Designing a minibinder against an Actinomycetes SRPBCC protein

A phenylalanine sits on a loop of this target, an SRPBCC family protein from Actinomycetes, among greasy side chains and near an arginine-rich helix. The binder is a 92-residue protein with two helices. Every structure and change in binding described here comes from computation, and none has been measured.

Target sequence: MAVSSELSAEPEKVWARAIDPSGINDELRPLMRMTVPRGLPDFGLADPEPGNIGRSWLLLFGFLPFDYDDLNIVRLEPGRSFLERSSMLSMRLWEHERTLDPLGSDRCRLTDRVAWEPRLPLPGRLFRPLVRAIFKHRHRRLRRARYASNR

Starting binder sequence: HKKKEKEKIIKIIITAILLAIFIKISINDFKESIKEIIEEVKDNDDLTDEDKPKLLKELILEEIEDELEDLILALPMSIIVVDTFFAIINSN

Here is the predicted structure of the unmutated complex.
Amino acid sequence: MAVSSELSAEPEKVWARAIDPSGINDELRPLMRMTVPRGLPDFGLADPEPGNIGRSWLLLFGFLPFDYDDLNIVRLEPGRSFLERSSMLSMRLWEHERTLDPLGSDRCRLTDRVAWEPRLPLPGRLFRPLVRAIFKHRHRRLRRARYASNR
Amino acid sequence: HKKKEKEKIIKIIITAILLAIFIKISINDFKESIKEIIEEVKDNDDLTDEDKPKLLKELILEEIEDELEDLILALPMSIIVVDTFFAIINSN
Repeated sequence: MAVSSELSAEPEKVWARAIDPSGINDELRPLMRMTVPRGLPDFGLADPEPGNIGRSWLLLFGFLPFDYDDLNIVRLEPGRSFLERSSMLSMRLWEHERTLDPLGSDRCRLTDRVAWEPRLPLPGRLFRPLVRAIFKHRHRRLRRARYASNR
Repeated sequence: HKKKEKEKIIKIIITAILLAIFIKISINDFKESIKEIIEEVKDNDDLTDEDKPKLLKELILEEIEDELEDLILALPMSIIVVDTFFAIINSN
């Protein structure tokens, strides 16, 4: 499953927001929030390194835990792409690749590609429309986000 | 089985409470988004005084549409989460 958007913003600023916990949670707002795994003292100051980052809890409407993501980054190309391959409470496998393609100095294309294996087969058929709706929501927020100006 | 009818009513009530909480959160987020939109339009020196109200209206309408789409998604998310909690409770 893939969702893609063209963004009228500098690729570097889009990337910085896209890897930052506050930027990620702005994409998810107000539907849910992801917690920052413990042991990441300067998460917002540097690109994430490949490897196991830790457990992020998913909070419905910002307060009610309903899932978790044991974040594992298997590939990282700074400013261009990352590939997450994680496990969740709901998913035996969760794969998410985010790719940023510059289209000029003030434009870029951001693409999210996701694949998953649900832990339970019956609820699994209901995940596709839900996951699609969540990523469409994230992309709607990405298109309307206010990126930092050149100063 | 009639015990299940009471459980359905309780699920509806809890779902309604979750949606009320979501609506309160969304109103607060909407207010902050409107503030940001107003400042962005106000600080845009490339716009004429005639164009600023038109852009402001368009951005506010887009924000309202986004809030409505969020509400549409919040309902099934609430139902799924509530159903899951009751399934866990009933399995114990």

Trial 1. Q: What would you expect if the binder took on K8E and E62Q? A: Expect roughly unchanged binding, so the starting design stays. Binder position 8 is clear of the target either way. On the second helix, Q62 still touches target R144 but loses the salt bridge E62 makes, which suggests that this charge pair is dispensable.

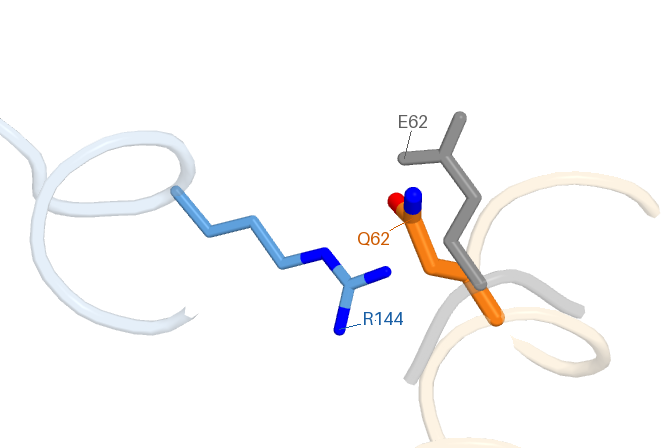
Close-up of E62Q beside target R144, with the old side chain gray, the new one orange and target residues blue. These views use one predicted model apiece and draw its polar contacts as dashes; a bond that most other predictions lack is treated as absent in the text.

Trial 2. Q: Which direction does binding move with M77V and S78L? A: Sharply downward in the prediction, with no reliable pose. Binder M77 lies against target L31 and L60, while its neighbor S78 only grazes target L60 and F61. Valine may be too short, or leucine may crowd the contact.

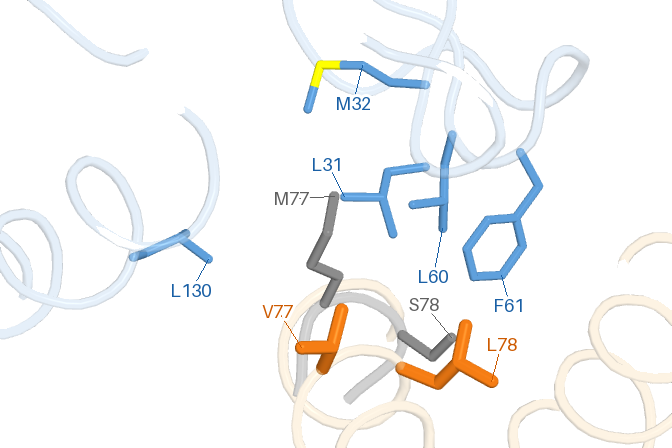
M77V and S78L laid onto the earlier pose, with target L31, L60 and F61.

Trial 3. Q: Could you check whether I25V, D70Y and A74Y give the target a stronger partner? A: No, a far weaker one is predicted, and its placement is uncertain. Binder I25 and A74 both touch target F61. Binder D70 hydrogen-bonds to target H137 and pairs with R140 and R141. The tyrosines remove that charge and add bulk, probably more than fits.

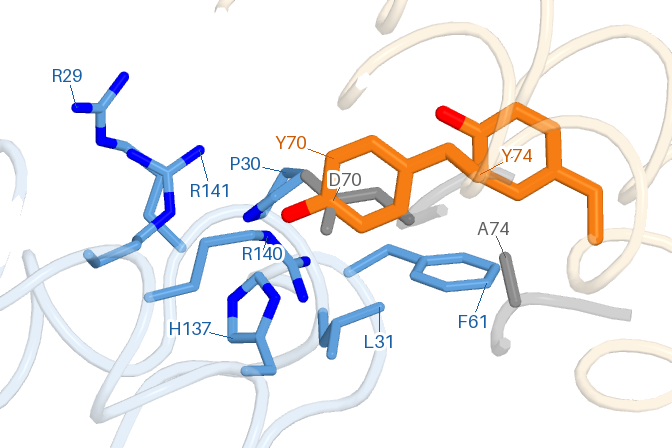
D70Y and A74Y laid onto the earlier pose, with target F61, H137, R140 and R141.

Trial 4. Q: Would I21A and D29F strengthen the binder's grip? A: Yes, modelled binding strengthens, and both carry forward. On the first helix, A21 keeps the contact with target F63. F29 gives up a salt bridge to target R29 but rests against R29, P30 and R141, while binder E32 takes over the bridge. An aromatic face suits proline and arginine side chains, though the credit may be shared.

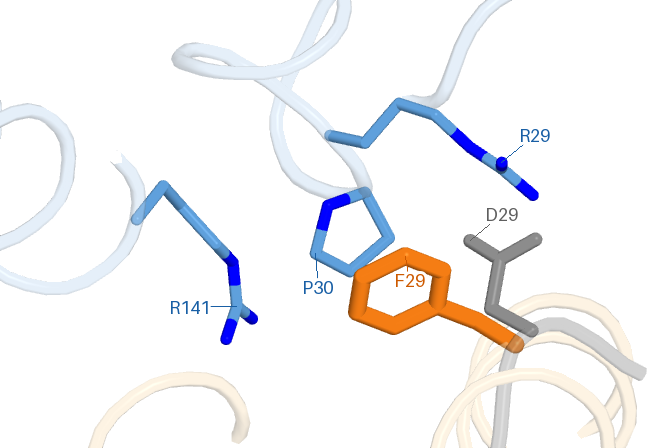
Close-up of D29F with target R29, P30 and R141.

Trial 5. Q: What would you expect from F29H and L73T? A: Expect much weaker binding than the best design so far. Binder H29 hydrogen-bonds to target R29 but leaves P30 and R141, and binder E32 loses its bridge. T73 keeps target L31 but, unlike leucine, misses A133 and I134. Both smaller, more polar residues likely cover the surface less well.

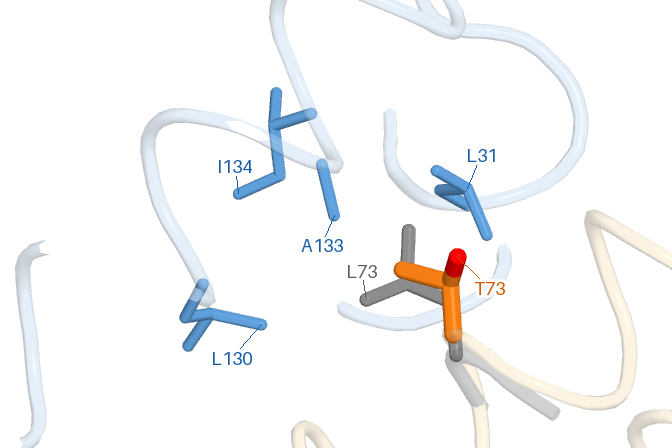
Close-up of L73T with target L31, A133 and I134.

Trial 6. Q: Which way does binding move with F29Y and E32P? A: Steeply downward, by prediction. Neither new residue keeps a lasting hold on the target, and binder F22 slips off target L31. Proline removes the bridge to target R29 and may distort the first helix, so tyrosine cannot be judged separately.

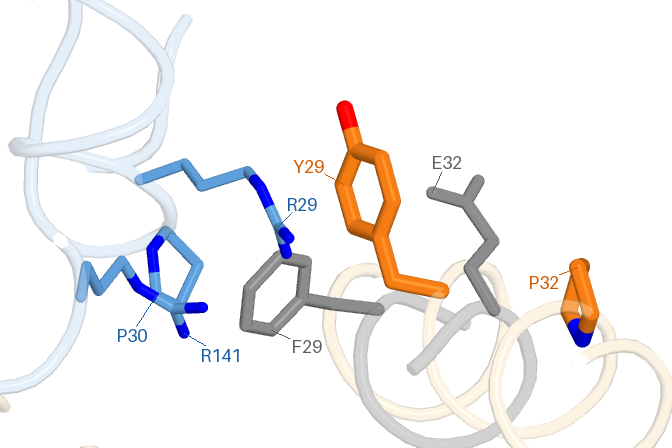
Close-up of F29Y and E32P with target R29, P30 and R141.

Trial 7. Q: Do E32K and M77F give the target a stronger partner? A: No, a much weaker one is computed, without a trustworthy pose. Lysine replaces the acid paired with target R29 and may repel it. A rigid ring may also fit poorly where binder M77 meets target L31 and L60.

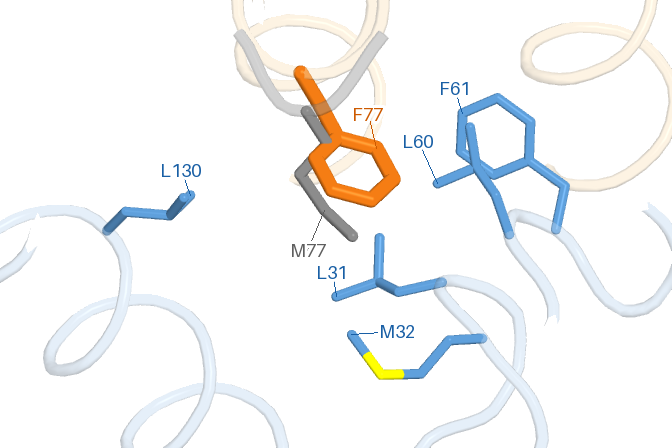
M77F laid onto the earlier pose, with target L31, M32 and L60.

Trial 8. Q: Would D49E and L68P tighten the grip? A: No, the predicted grip weakens greatly, and no dependable pose emerges. Neither binder D49, in a loop, nor L68 normally contacts the target, so lost side-chain contacts do not explain this. Proline plausibly disrupts the second helix.

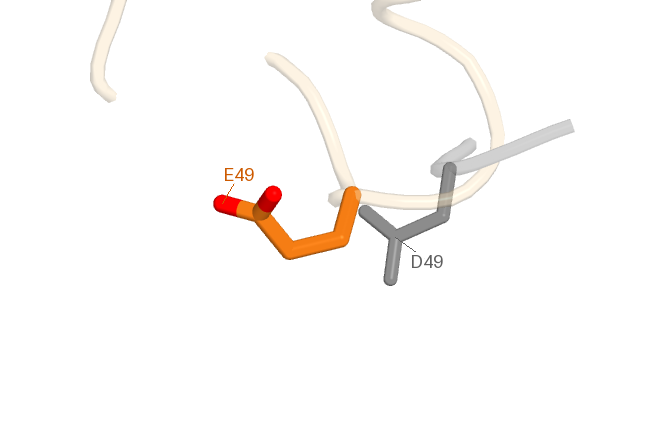
Close-up of D49E, with no target residue near enough to draw.

Trial 9. Q: What would you expect with F29Q and M77H? A: Expect far weaker binding, with the complex left undefined. Binder F29 normally covers target R29, P30 and R141, and M77 meets the target's leucines. Making both polar probably costs hydrophobic contact on each helix.

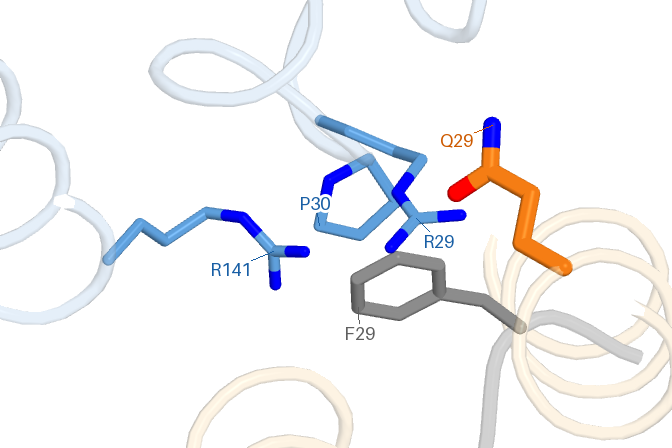
Close-up of F29Q with target R29, P30 and R141.

Trial 10. Q: Where does binding go with E63W and L73K? A: Far downward in the model, which finds no convincing placement. Tryptophan removes the acid that pairs binder position 63 with target R141 and R144. Lysine brings a charge to the greasy patch of target L31, A133 and I134. Either could be responsible.

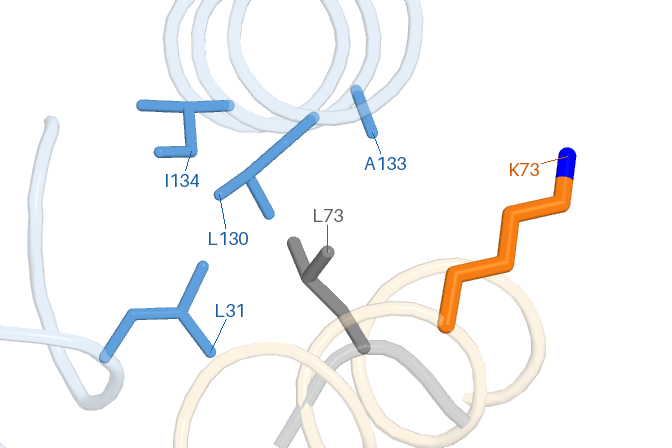
L73K laid onto the earlier pose, with target L31, A133 and I134.

Trial 11. Q: Do D66E and M77W make a stronger partner than the best design so far? A: No, a far weaker one is predicted, and the pose shifts. Binder E66 keeps target R140 but trades R144 for R143. W77 leaves target L60 and reaches M32, L130 and I134, while the first helix loses contacts with target P30, F63 and L64. The large ring may lever the binder out of place.

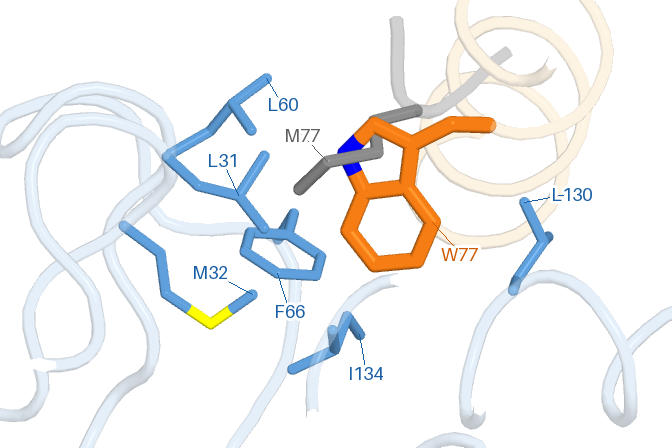
Close-up of M77W with target L31, M32, L60, L130 and I134.

Trial 12. Q: Would S33Q and I80T strengthen the hold? A: Yes, computed binding improves, and both are kept. Binder Q33 reaches target R141 with a hydrogen bond that the shorter serine does not make. T80 settles against target L130, which isoleucine only brushes. Either contact could contribute.

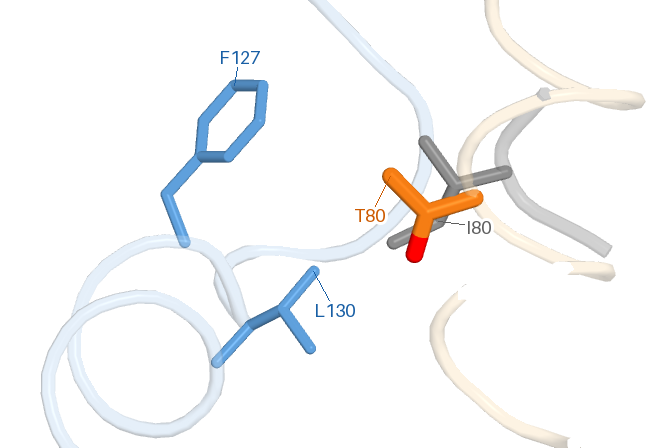
Close-up of I80T with target F127 and L130.

Trial 13. Q: What would you expect from F22V and I25Y? A: Expect a large drop in binding. Binder F22 spans target P30, L31 and F61, whereas valine reaches only F61. Y25 gains target P30 but loses F63, and binder Q33 and A74 lose their contacts too. Moving the bulk along the helix seems to spoil the fit around these loops.

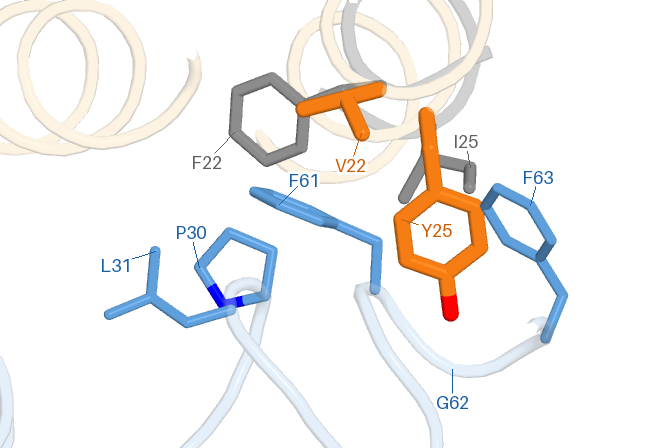
Close-up of F22V and I25Y with target P30, L31, F61 and F63.

Trial 14. Q: Which direction does binding take with S26A, L73I and P76L? A: Upward in the prediction, and all three carry forward. Binder position 26 stays off the target, I73 keeps target L31 and A133, and L76 skims target L130. Binder M77 gains target M32, though some contacts elsewhere fade. The contacts explain little here; replacing serine and proline may steady the helices.

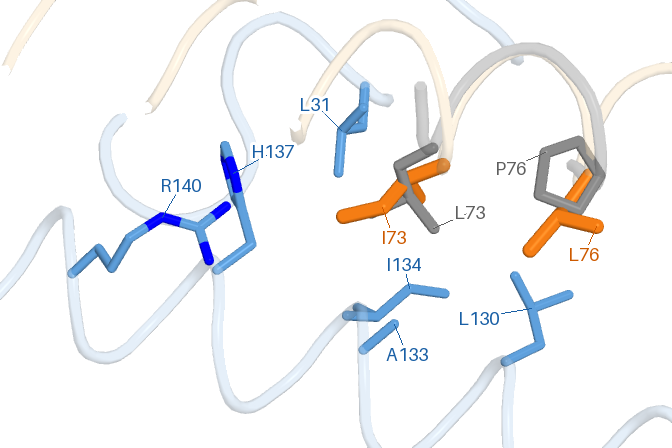
Close-up of L73I and P76L with target L31, L130 and A133.

Trial 15. Q: Do L68V and A87V give the target a stronger partner? A: No, an equivalent one is predicted, so neither is kept. Both binder positions lack lasting target contact before and after. Binder E40 lets go of target R146 at no evident cost.

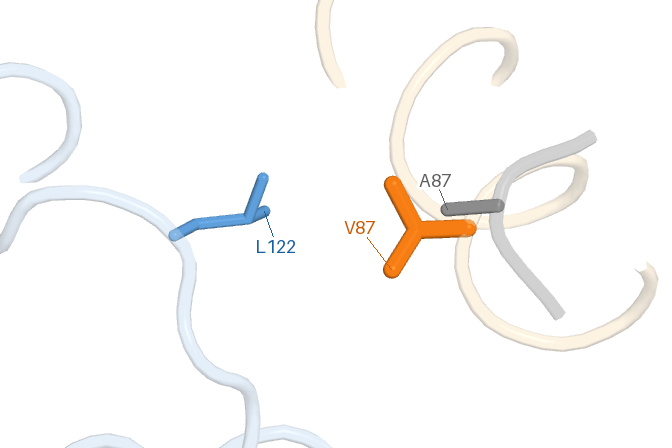
Close-up of A87V with target L122.

Trial 16. Q: Would K2S and I14L strengthen the grip? A: No, modelled binding stays roughly where it is, and the best design so far stands. Both mutations lie on the first helix, clear of the target. Binder L18 picks up target L60 without apparent benefit.

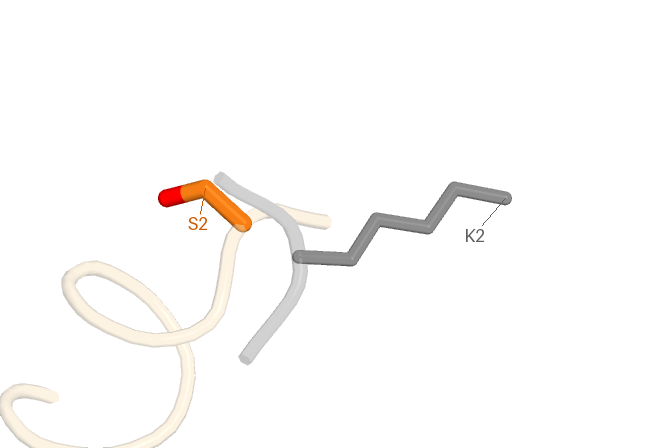
Close-up of K2S, with no target residue near enough to draw.

Trial 17. Q: What would you expect with F29H and L55E? A: Expect weaker binding. Binder H29 touches target P30 and hydrogen-bonds to R141 but loses R29. Histidine may cover this spot less well than phenylalanine, as in trial 5. Binder position 55 stays off the target, though a charge there could affect the fold.

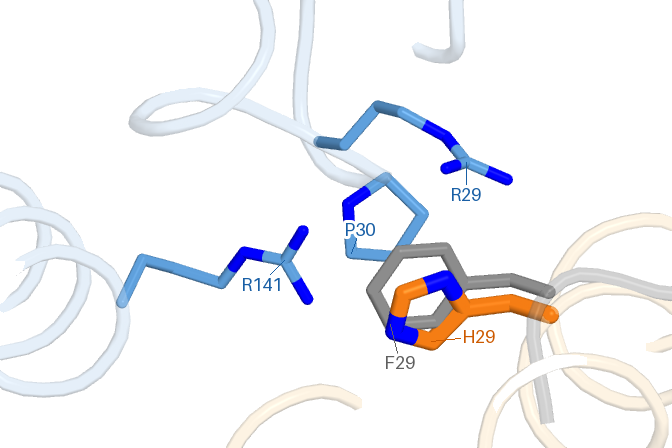
Close-up of F29H with target R29, P30 and R141.

The best design overall comes from trial 14 and carries I21A, S26A, D29F, S33Q, L73I, P76L and I80T. It is predicted to bind far better than the start, with a confidently modelled interface.

Final binder sequence: HKKKEKEKIIKIIITAILLAAFIKIAINFFKEQIKEIIEEVKDNDDLTDEDKPKLLKELILEEIEDELEDLIIALLMSITVVDTFFAIINSN

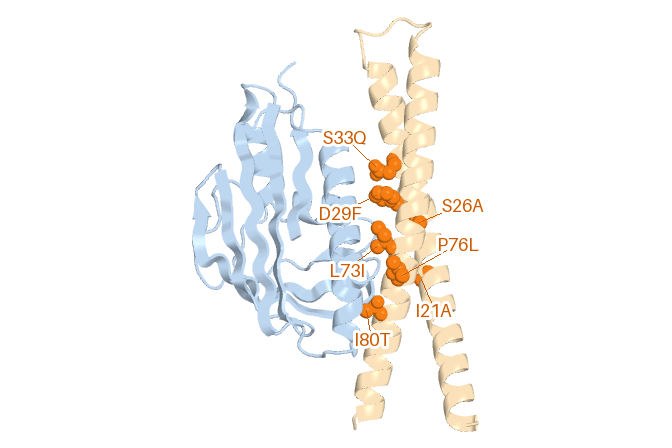
The final complex, target pale blue and binder pale orange, with side chains that differ from the start as orange spheres.

What does this target want from a binder? The predictions favor a close hydrophobic fit bordered by polar partners for its arginines. On the first helix, binder A21, F22 and I25 cover target P30, L31, F61 and F63, while phenylalanine at 29 lies against target R29, P30 and R141. On the second, they favor leucine or isoleucine at 73, a small A74, a flexible M77 and V81, together covering target L31, M32, L60, F61, F66 and A133.

At the border, they favor binder E32 facing target R29, Q33 facing R141, and acids at 63, 66, 69 and 70 facing R140 and R144. The charge at binder position 62 appears optional.

The predictions argue against polar residues at binder positions 29, 73 and 77, bulky rings at 25, 70, 74 and 77, shrinking F22, and new prolines within helices. Because every trial combines mutations, these preferences for single positions remain inferences.